Side-chain substitutions in a minibinder against a YCII-related protein

The binder covered a largely helical surface of a YCII-related domain-containing protein from Actinomycetes, together with parts of the adjoining strands and loops. This surface mixed aromatic and aliphatic side chains with several acidic ones. All structures and binding outcomes described here were computed from models of the complex, and none was measured.

Target sequence: MPKYMLIMRATNQAVAAYAEIPFDEIIARMGAYNESMMKAGVMVGGDGLAPEAGLVVDFDQTPPVVTDGPYGETKELFNGFWVLDVPTIEEAAEWAKRAPLGPGNKLEIRRVTGPEDFPADNEWVQKEEGWREEQAARAQQEQ

Starting sequence of the 74-residue minibinder: SSKEEVEERIANIAEIFVPIYDEYKNGKIDEKEYLKRVRELKRKGGPYALSFSMLFPAEILYKFAKKFLKKLRQ

Predicted structure:
């Protein structure tokens, strides 16, 4: 089944709005959202990203140049993500719409490429499928 | 879950996180040890611990968590 990454981007407006809401209420709303996806078995990954930490390696030069992040000059910060295991991008969008995010937030949805994007007889595809199965089995044992 | 049960789950997570950040802030643990302990908290704390990392930078999270715990203890 395909995987979809939900990429959370927030402006300074969105961050400032969180300061106007009681801390426990915001945490509770996001926690309930995360819990709903975990209980439905659709959330296979996700985390927050530290906005103050990061580097950009830029290959426009040889050797590549390393600069402080975040990437680009946009006012939108990449501050978190989810990975969903759902059949279609439309189903991923339905989950994304339930996120307790206010104005100034966006969820960008991208399909994670997988074996379906390559010929079935590709040796590398068959090796990767075995590796993914091994990692999934280890994750279940640790739960 | 009731509102009270959710609040208690959040309080429990905040009570673990605040001392971790205090030790890091005060130089008692380095960044590597700090990140290790935060990662463990996220792994064990379920969907509500995950939400801590998604909404706020660590310093802001620490300030709000401290204020929240202080209010609960009054």
């Amino acid at each position: 089944m395909p995987k979809y990454m939900l990429i959370m981007r927030a402006t300074n407006q969105a961050v400032a709005a969180y300061a106007e809401i009681p801390f426990d209420e915001i945490i509770a709303r996001m926690g309930a959202y995360n819990e709903s996806m975990m209980k439905a078995g659709v959330m296979v990954g996700g985390d927050g990203l530290a906005p103050e930490a990061g580097l950009v390696v830029d290959f426009d030069q040889t050797p590549p140049v390393v600069t402080d992040g975040p990437y680009g000059e946009t006012k939108e910060l990449f501050n978190g993500f989810w990975v969903l295991d759902v059949p279609t991008i439309e189903e991923a969008a339905e989950w994304a719409k339930r996120a307790p995010l206010g104005p100034g937030n966006k969820l960008e949805i991208r399909r994670v490429t997988g074996p379906e994007d390559f010929p079935a007889d590709n040796e590398w595809v068959q090796k990767e499928e075995g590796w993914r199965e091994e990692q999934a089995a280890r994750a279940q044992q640790e739960q | 879950s009731s509102k009270e049960e959710v609040e208690e789950r959040i309080a429990n997570i905040a009570e673990i996180f605040v001392p971790i950040y205090d030790e890091y802030k005060n130089g008692k643990i380095d960044e590597k040890e700090y990140l290790k302990r935060v990662r463990e908290l996220k792994r064990k704390g379920g969907p509500y611990a995950l939400s801590f990392s998604m909404l706020f930078p660590a310093e802001i999270l620490y300030k709000f968590a401290k204020k929240f715990l202080k209010k609960l203890r009054q």

In the starting model, binder helix 3 lay across target I27, M30 and N34 and reached the strand bearing D47 and G48. Binder helix 1 met target D24, I27, A28 and E35, while helix 4 gathered around target F23. Each mutant was made from, and compared with, the best design so far, termed the incumbent. All mutations were in the binder.

(1) L50Y was predicted to be strongly detrimental to binding. In helix 3, the leucine had rested against target N34 and M43, whereas the tyrosine lay against M38 and G46. Binder S51 gained contacts with target I27 and G31, but binder A65 lost target F23. The ring may have been too bulky for this site, shifting the binder's seating.

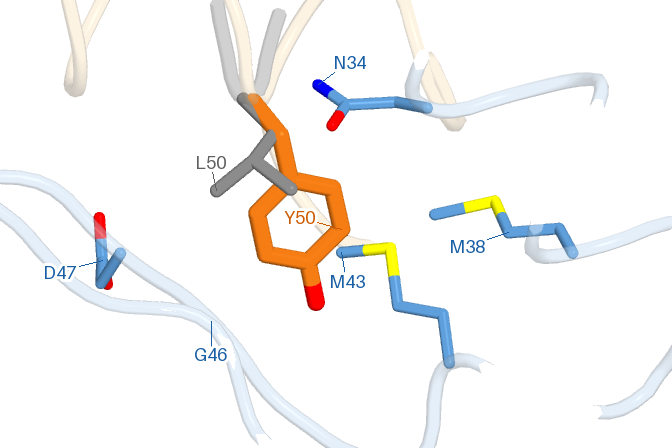
Binder mutation L50Y, with the old side chain in gray, the new one in orange, and target N34, M38, M43, G46 and D47 in blue. Throughout, dashed lines are the polar contacts of just the one model drawn; the description keeps to bonds found in a majority of the models.

(2) When I10W+F64D was introduced, the predicted result was a severe impairment of binding. I10 in helix 1 had touched target D24, I27 and A28, and F64 in helix 4 had covered target A19 and F23. The mutant could not be placed reliably on the target, so its contacts offered no explanation, and neither mutation could be blamed individually.

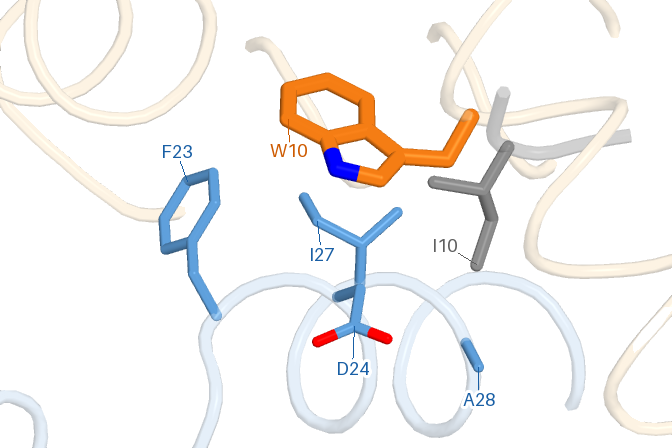
Binder mutation I10W with target F23, D24, I27 and A28.

(3) F64Q seemed to help binding in the model. The glutamine gave up target A19 but stayed against F23, while binder F56, in the loop before helix 4, gained contact with target I26 and I27. An aromatic ring thus appeared unnecessary at position 64, and the benefit may have come from closer packing of the loop. F64Q was carried forward.

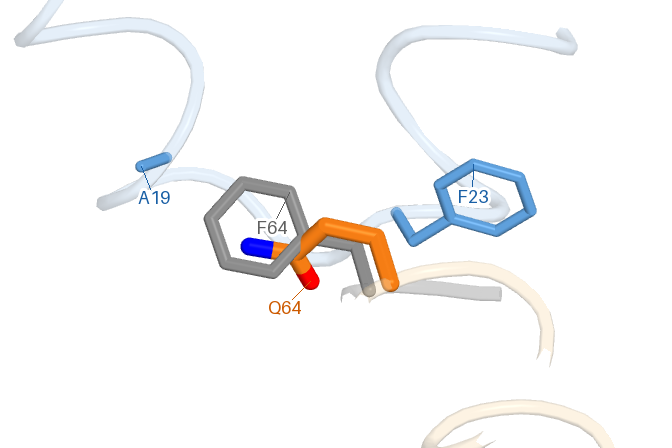
Binder mutation F64Q with target A19 and F23.

(4) With L55K+A65V, the binder was predicted to hold the target far more loosely. L55 in helix 3 had nestled among target Y18, I26, I27 and M30; lysine formed a hydrogen bond to Y18 but lost I27, as did binder F56. In helix 4, V65 touched target F23 as the alanine had. Placing a charge in a hydrophobic patch was a plausible cost, although the mutations were not tested separately.

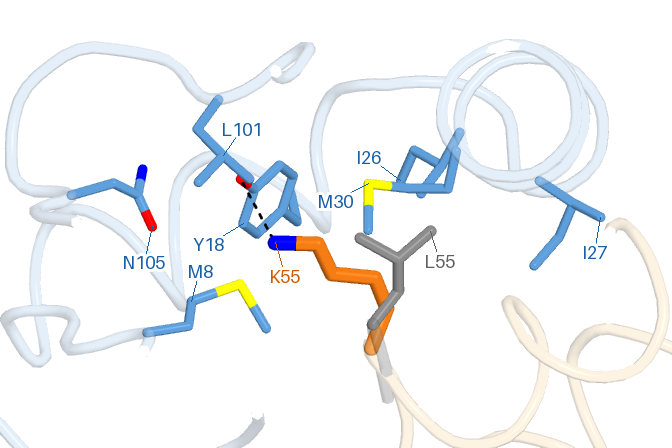
Binder mutation L55K with target residues including Y18, I26, I27 and M30.

(5) Predicted affinity after R9K was essentially unchanged. The arginine in helix 1 had formed a salt bridge with target E35, which the lysine only grazed. That ion pair probably contributed little, as is common where water competes for charged groups. The incumbent kept R9.

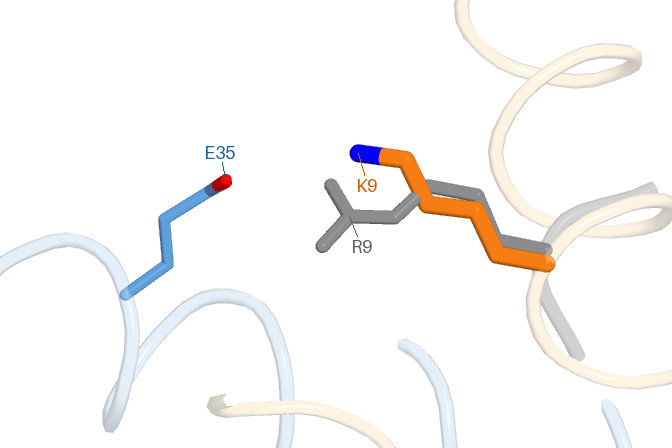
Binder mutation R9K with target E35.

(6) The I10V mutant was computed to bind more weakly than the incumbent. Valine, shorter by one carbon, still met target D24 and I27 but no longer reached A28, and binder L50 parted from target N34 and M43. The extra reach of isoleucine appeared to help seat helix 1 against the target.

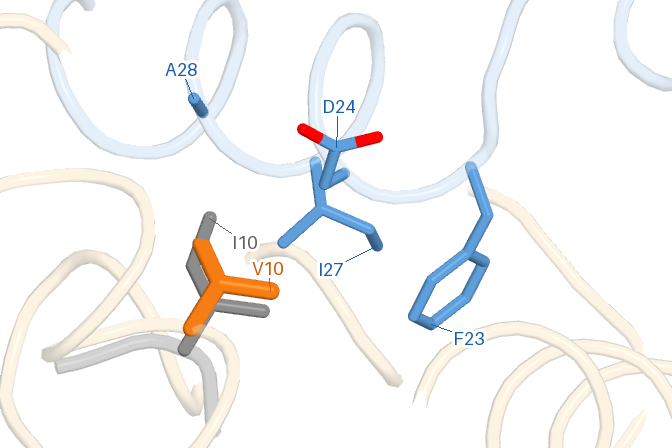
Binder mutation I10V with target F23, D24, I27 and A28.

(7) For modelled binding, F68N was detrimental. The phenylalanine in helix 4 had lain against target F23 and D24, and the asparagine retained only F23. A small polar amide was probably a poor substitute for a broad ring beside the target's aromatic side chain.

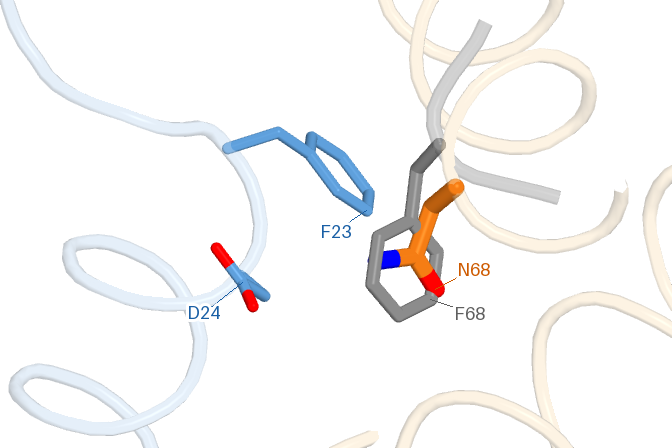
Binder mutation F68N with target F23 and D24.

(8) Introducing Y48S impaired predicted binding. The tyrosine in helix 3 had covered target A28 and G31, whose small size leaves room for a ring, while serine only brushed I27 and G31. Some packing appeared elsewhere, but the losses included the hydrogen bond from the backbone of binder P47 to target N34. A large side chain here probably steadied this end of the helix.

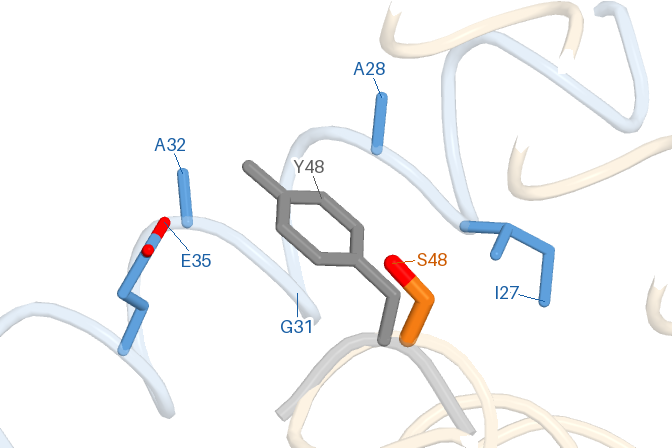
Binder mutation Y48S with target I27, A28, G31, A32 and E35.

(9) S51A appeared to help predicted binding. Both residues sat against target M30 from helix 3, so the contacts alone did not explain the gain. The serine's hydrogen bond to the backbone of target I27, seen at the start, was already absent in the incumbent, and removing an unpartnered hydroxyl from nonpolar surroundings may have been favorable. S51A joined F64Q in the incumbent.

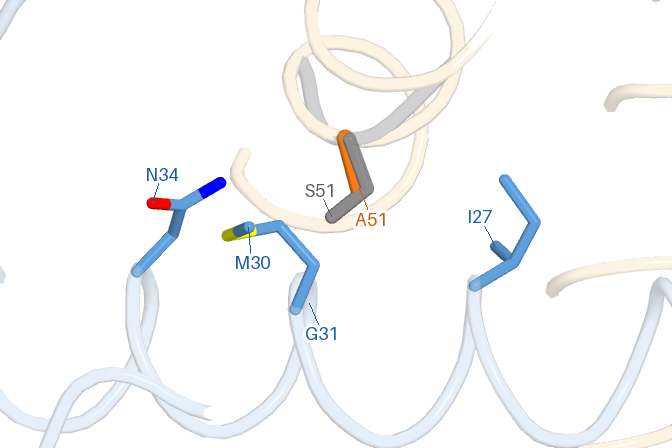
Binder mutation S51A with target I27, M30, G31 and N34.

(10) With L50G, the binder was expected to hold the target more loosely. In the incumbent, the leucine had contacted target N34, M43 and D47, whereas glycine scarcely reached N34. Lost packing, and perhaps glycine's tendency to destabilize helices, could account for this. Taken with L50Y, the result suggested a site suited to a medium-sized aliphatic residue.

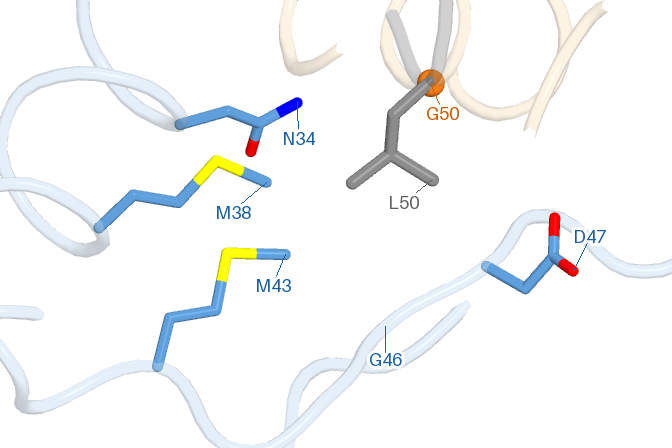
Binder mutation L50G with target N34, M38, M43, G46 and D47.

(11) Computed affinity after P47T+F56D was greatly reduced. In helix 3, threonine preserved the proline's contacts with target N34, E35 and M38, including the backbone hydrogen bond. In the loop, F56 had packed against target F23, I26 and I27, but aspartate made only glancing contact with V15, Y18 and A19. Loss of the ring seemed the likelier cause, though no mutant isolated it.

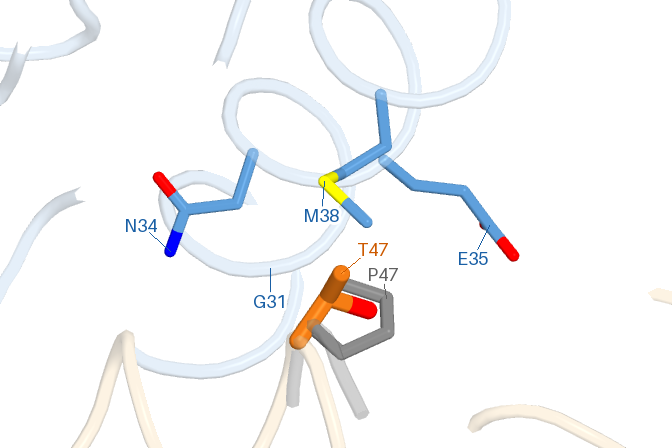
Binder mutation P47T with target G31, N34, E35 and M38.

(12) The P47L mutant was predicted to bind more weakly than the incumbent. Leucine still touched target N34, E35 and M38, but the backbone hydrogen bond to N34 disappeared, and binder L50 lost target N34 and M43. Proline may have favored a backbone geometry that supported these interactions.

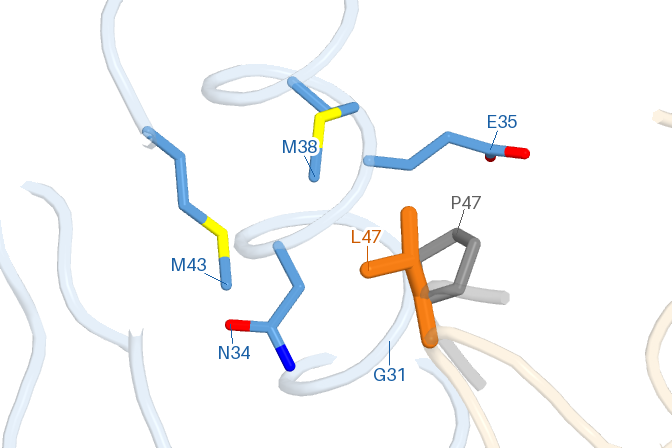
Binder mutation P47L with target G31, N34, E35, M38 and M43.

(13) E31D+S53F was roughly neutral for predicted binding. Binder position 31, in helix 2, made no consistent target contact in either form. In helix 3, S53 had hydrogen-bonded to target D47, whereas phenylalanine merely skimmed G48. That bond therefore seemed dispensable. Binder L50 again lost target N34 and M43, suggesting that this change alone need not be costly. Neither mutation was retained.

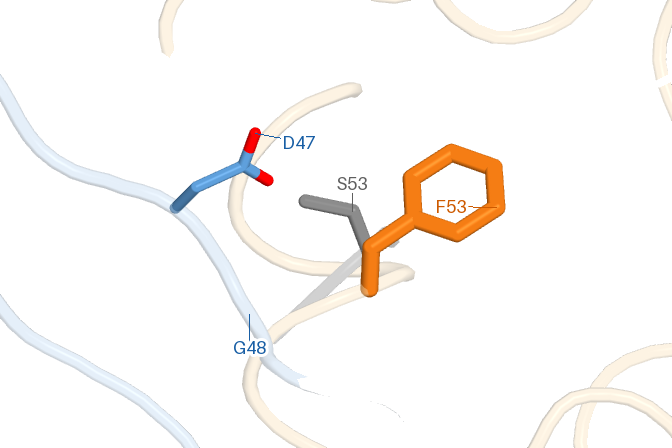
Binder mutation S53F with target D47 and G48.

(14) When F52M+I60M was introduced, predicted binding improved. M52 in helix 3 kept the phenylalanine's contacts with target F23 and I27. In helix 4, I60 had made no lasting contact, but methionine reached target V15, A16, Y18 and A19. Elsewhere, contacts were both gained and lost, the bond from binder S53 to target D47 among the losses. The newly covered nonpolar patch offered a plausible explanation, although credit could not be divided between the mutations. Both were carried forward.

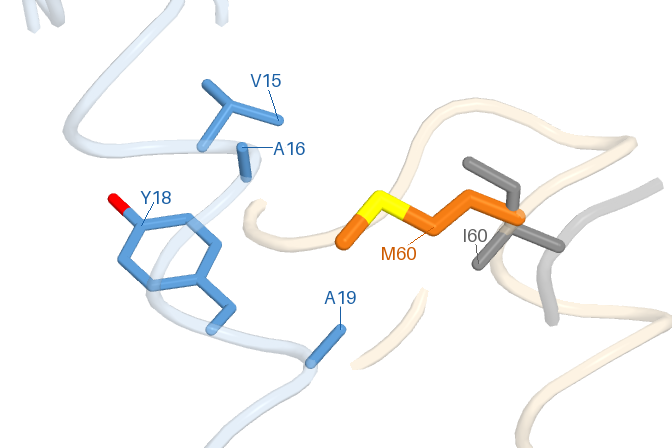
Binder mutation I60M with target V15, A16, Y18 and A19.

(15) Q64E seemed not to matter for modelled binding. Glutamate lay against target A19 and F23, just as the similarly shaped glutamine did in the incumbent. The aliphatic stem may have supplied the contact while the tip stayed solvated. Q64 was kept.

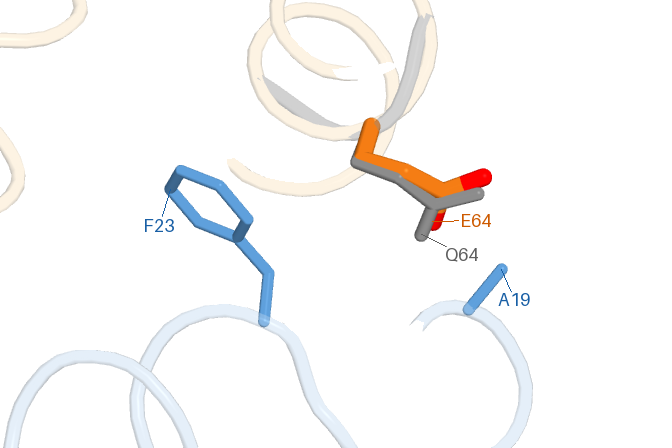
Binder mutation Q64E with target A19 and F23.

(16) With Y48W, the binder was predicted to hold the target about as tightly as the incumbent. Tryptophan lost the tyrosine's contact with target I27 but still covered A28 and G31. Set beside Y48S, this suggested that either large ring could fill the space over these small residues. The incumbent retained Y48.

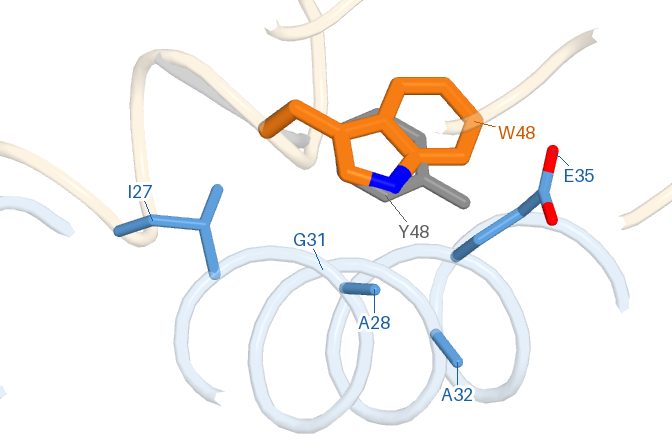
Binder mutation Y48W with target I27, A28, G31, A32 and E35.

(17) Predicted affinity after I10R was sharply reduced. Isoleucine had packed against target F23, D24, I27 and A28. Arginine kept I27 and A28 and hydrogen-bonded to the backbone of D24, but lost F23 and formed no salt bridge. Binder S53 also lost its bond to target G48, and binder M60 left target A16. A long, charged residue probably fitted this mostly nonpolar site poorly.

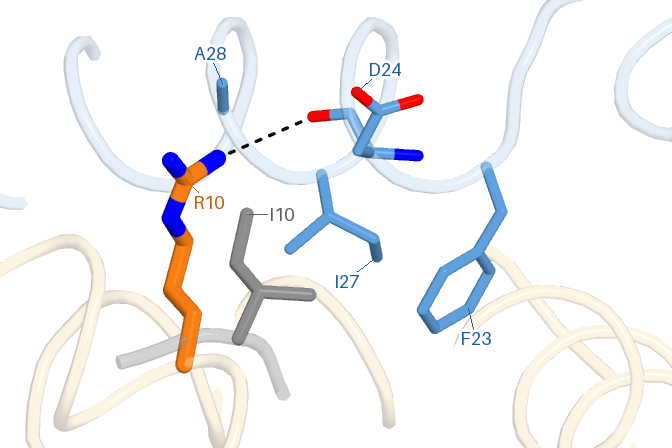
Binder mutation I10R with target F23, D24, I27 and A28.

The best design overall was mutant 14, which carried S51A+F52M+I60M+F64Q. It was predicted to bind far better than the starting design, and its interface was modelled with confidence.

Final sequence: SSKEEVEERIANIAEIFVPIYDEYKNGKIDEKEYLKRVRELKRKGGPYALAMSMLFPAEMLYKQAKKFLKKLRQ

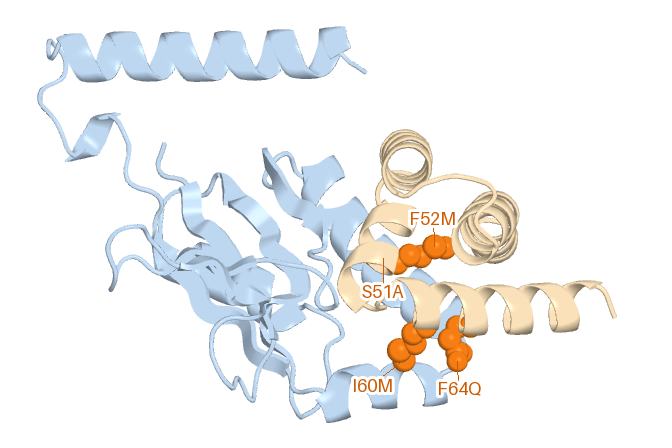
The whole final complex, with the target in pale blue, the binder in pale orange, and side chains that differ from the start as orange spheres.

Overall, the predictions favored nonpolar coverage of the target surface around Y18, F23, I26, I27 and M30. On the binder, this meant isoleucine at position 10, alanine at 51 and phenylalanine at 68. Paired mutations gave less direct support to L55, F56 and methionines at 52 and 60, the last extending the interface over target V15, A16 and A19. Toward target A28, G31 and N34, the models favored proline at binder position 47, a large aromatic residue at 48 and leucine at 50. Position 64 did better with glutamine than phenylalanine and accepted glutamate, while the side-chain polar contacts of binder R9 and S53 appeared expendable. The predictions argued against shrinking binder residues 10, 48, 50 or 68, against leucine at 47 or tyrosine at 50, and against charge at 10 and probably at 55 and 56, even where a new hydrogen bond came with it.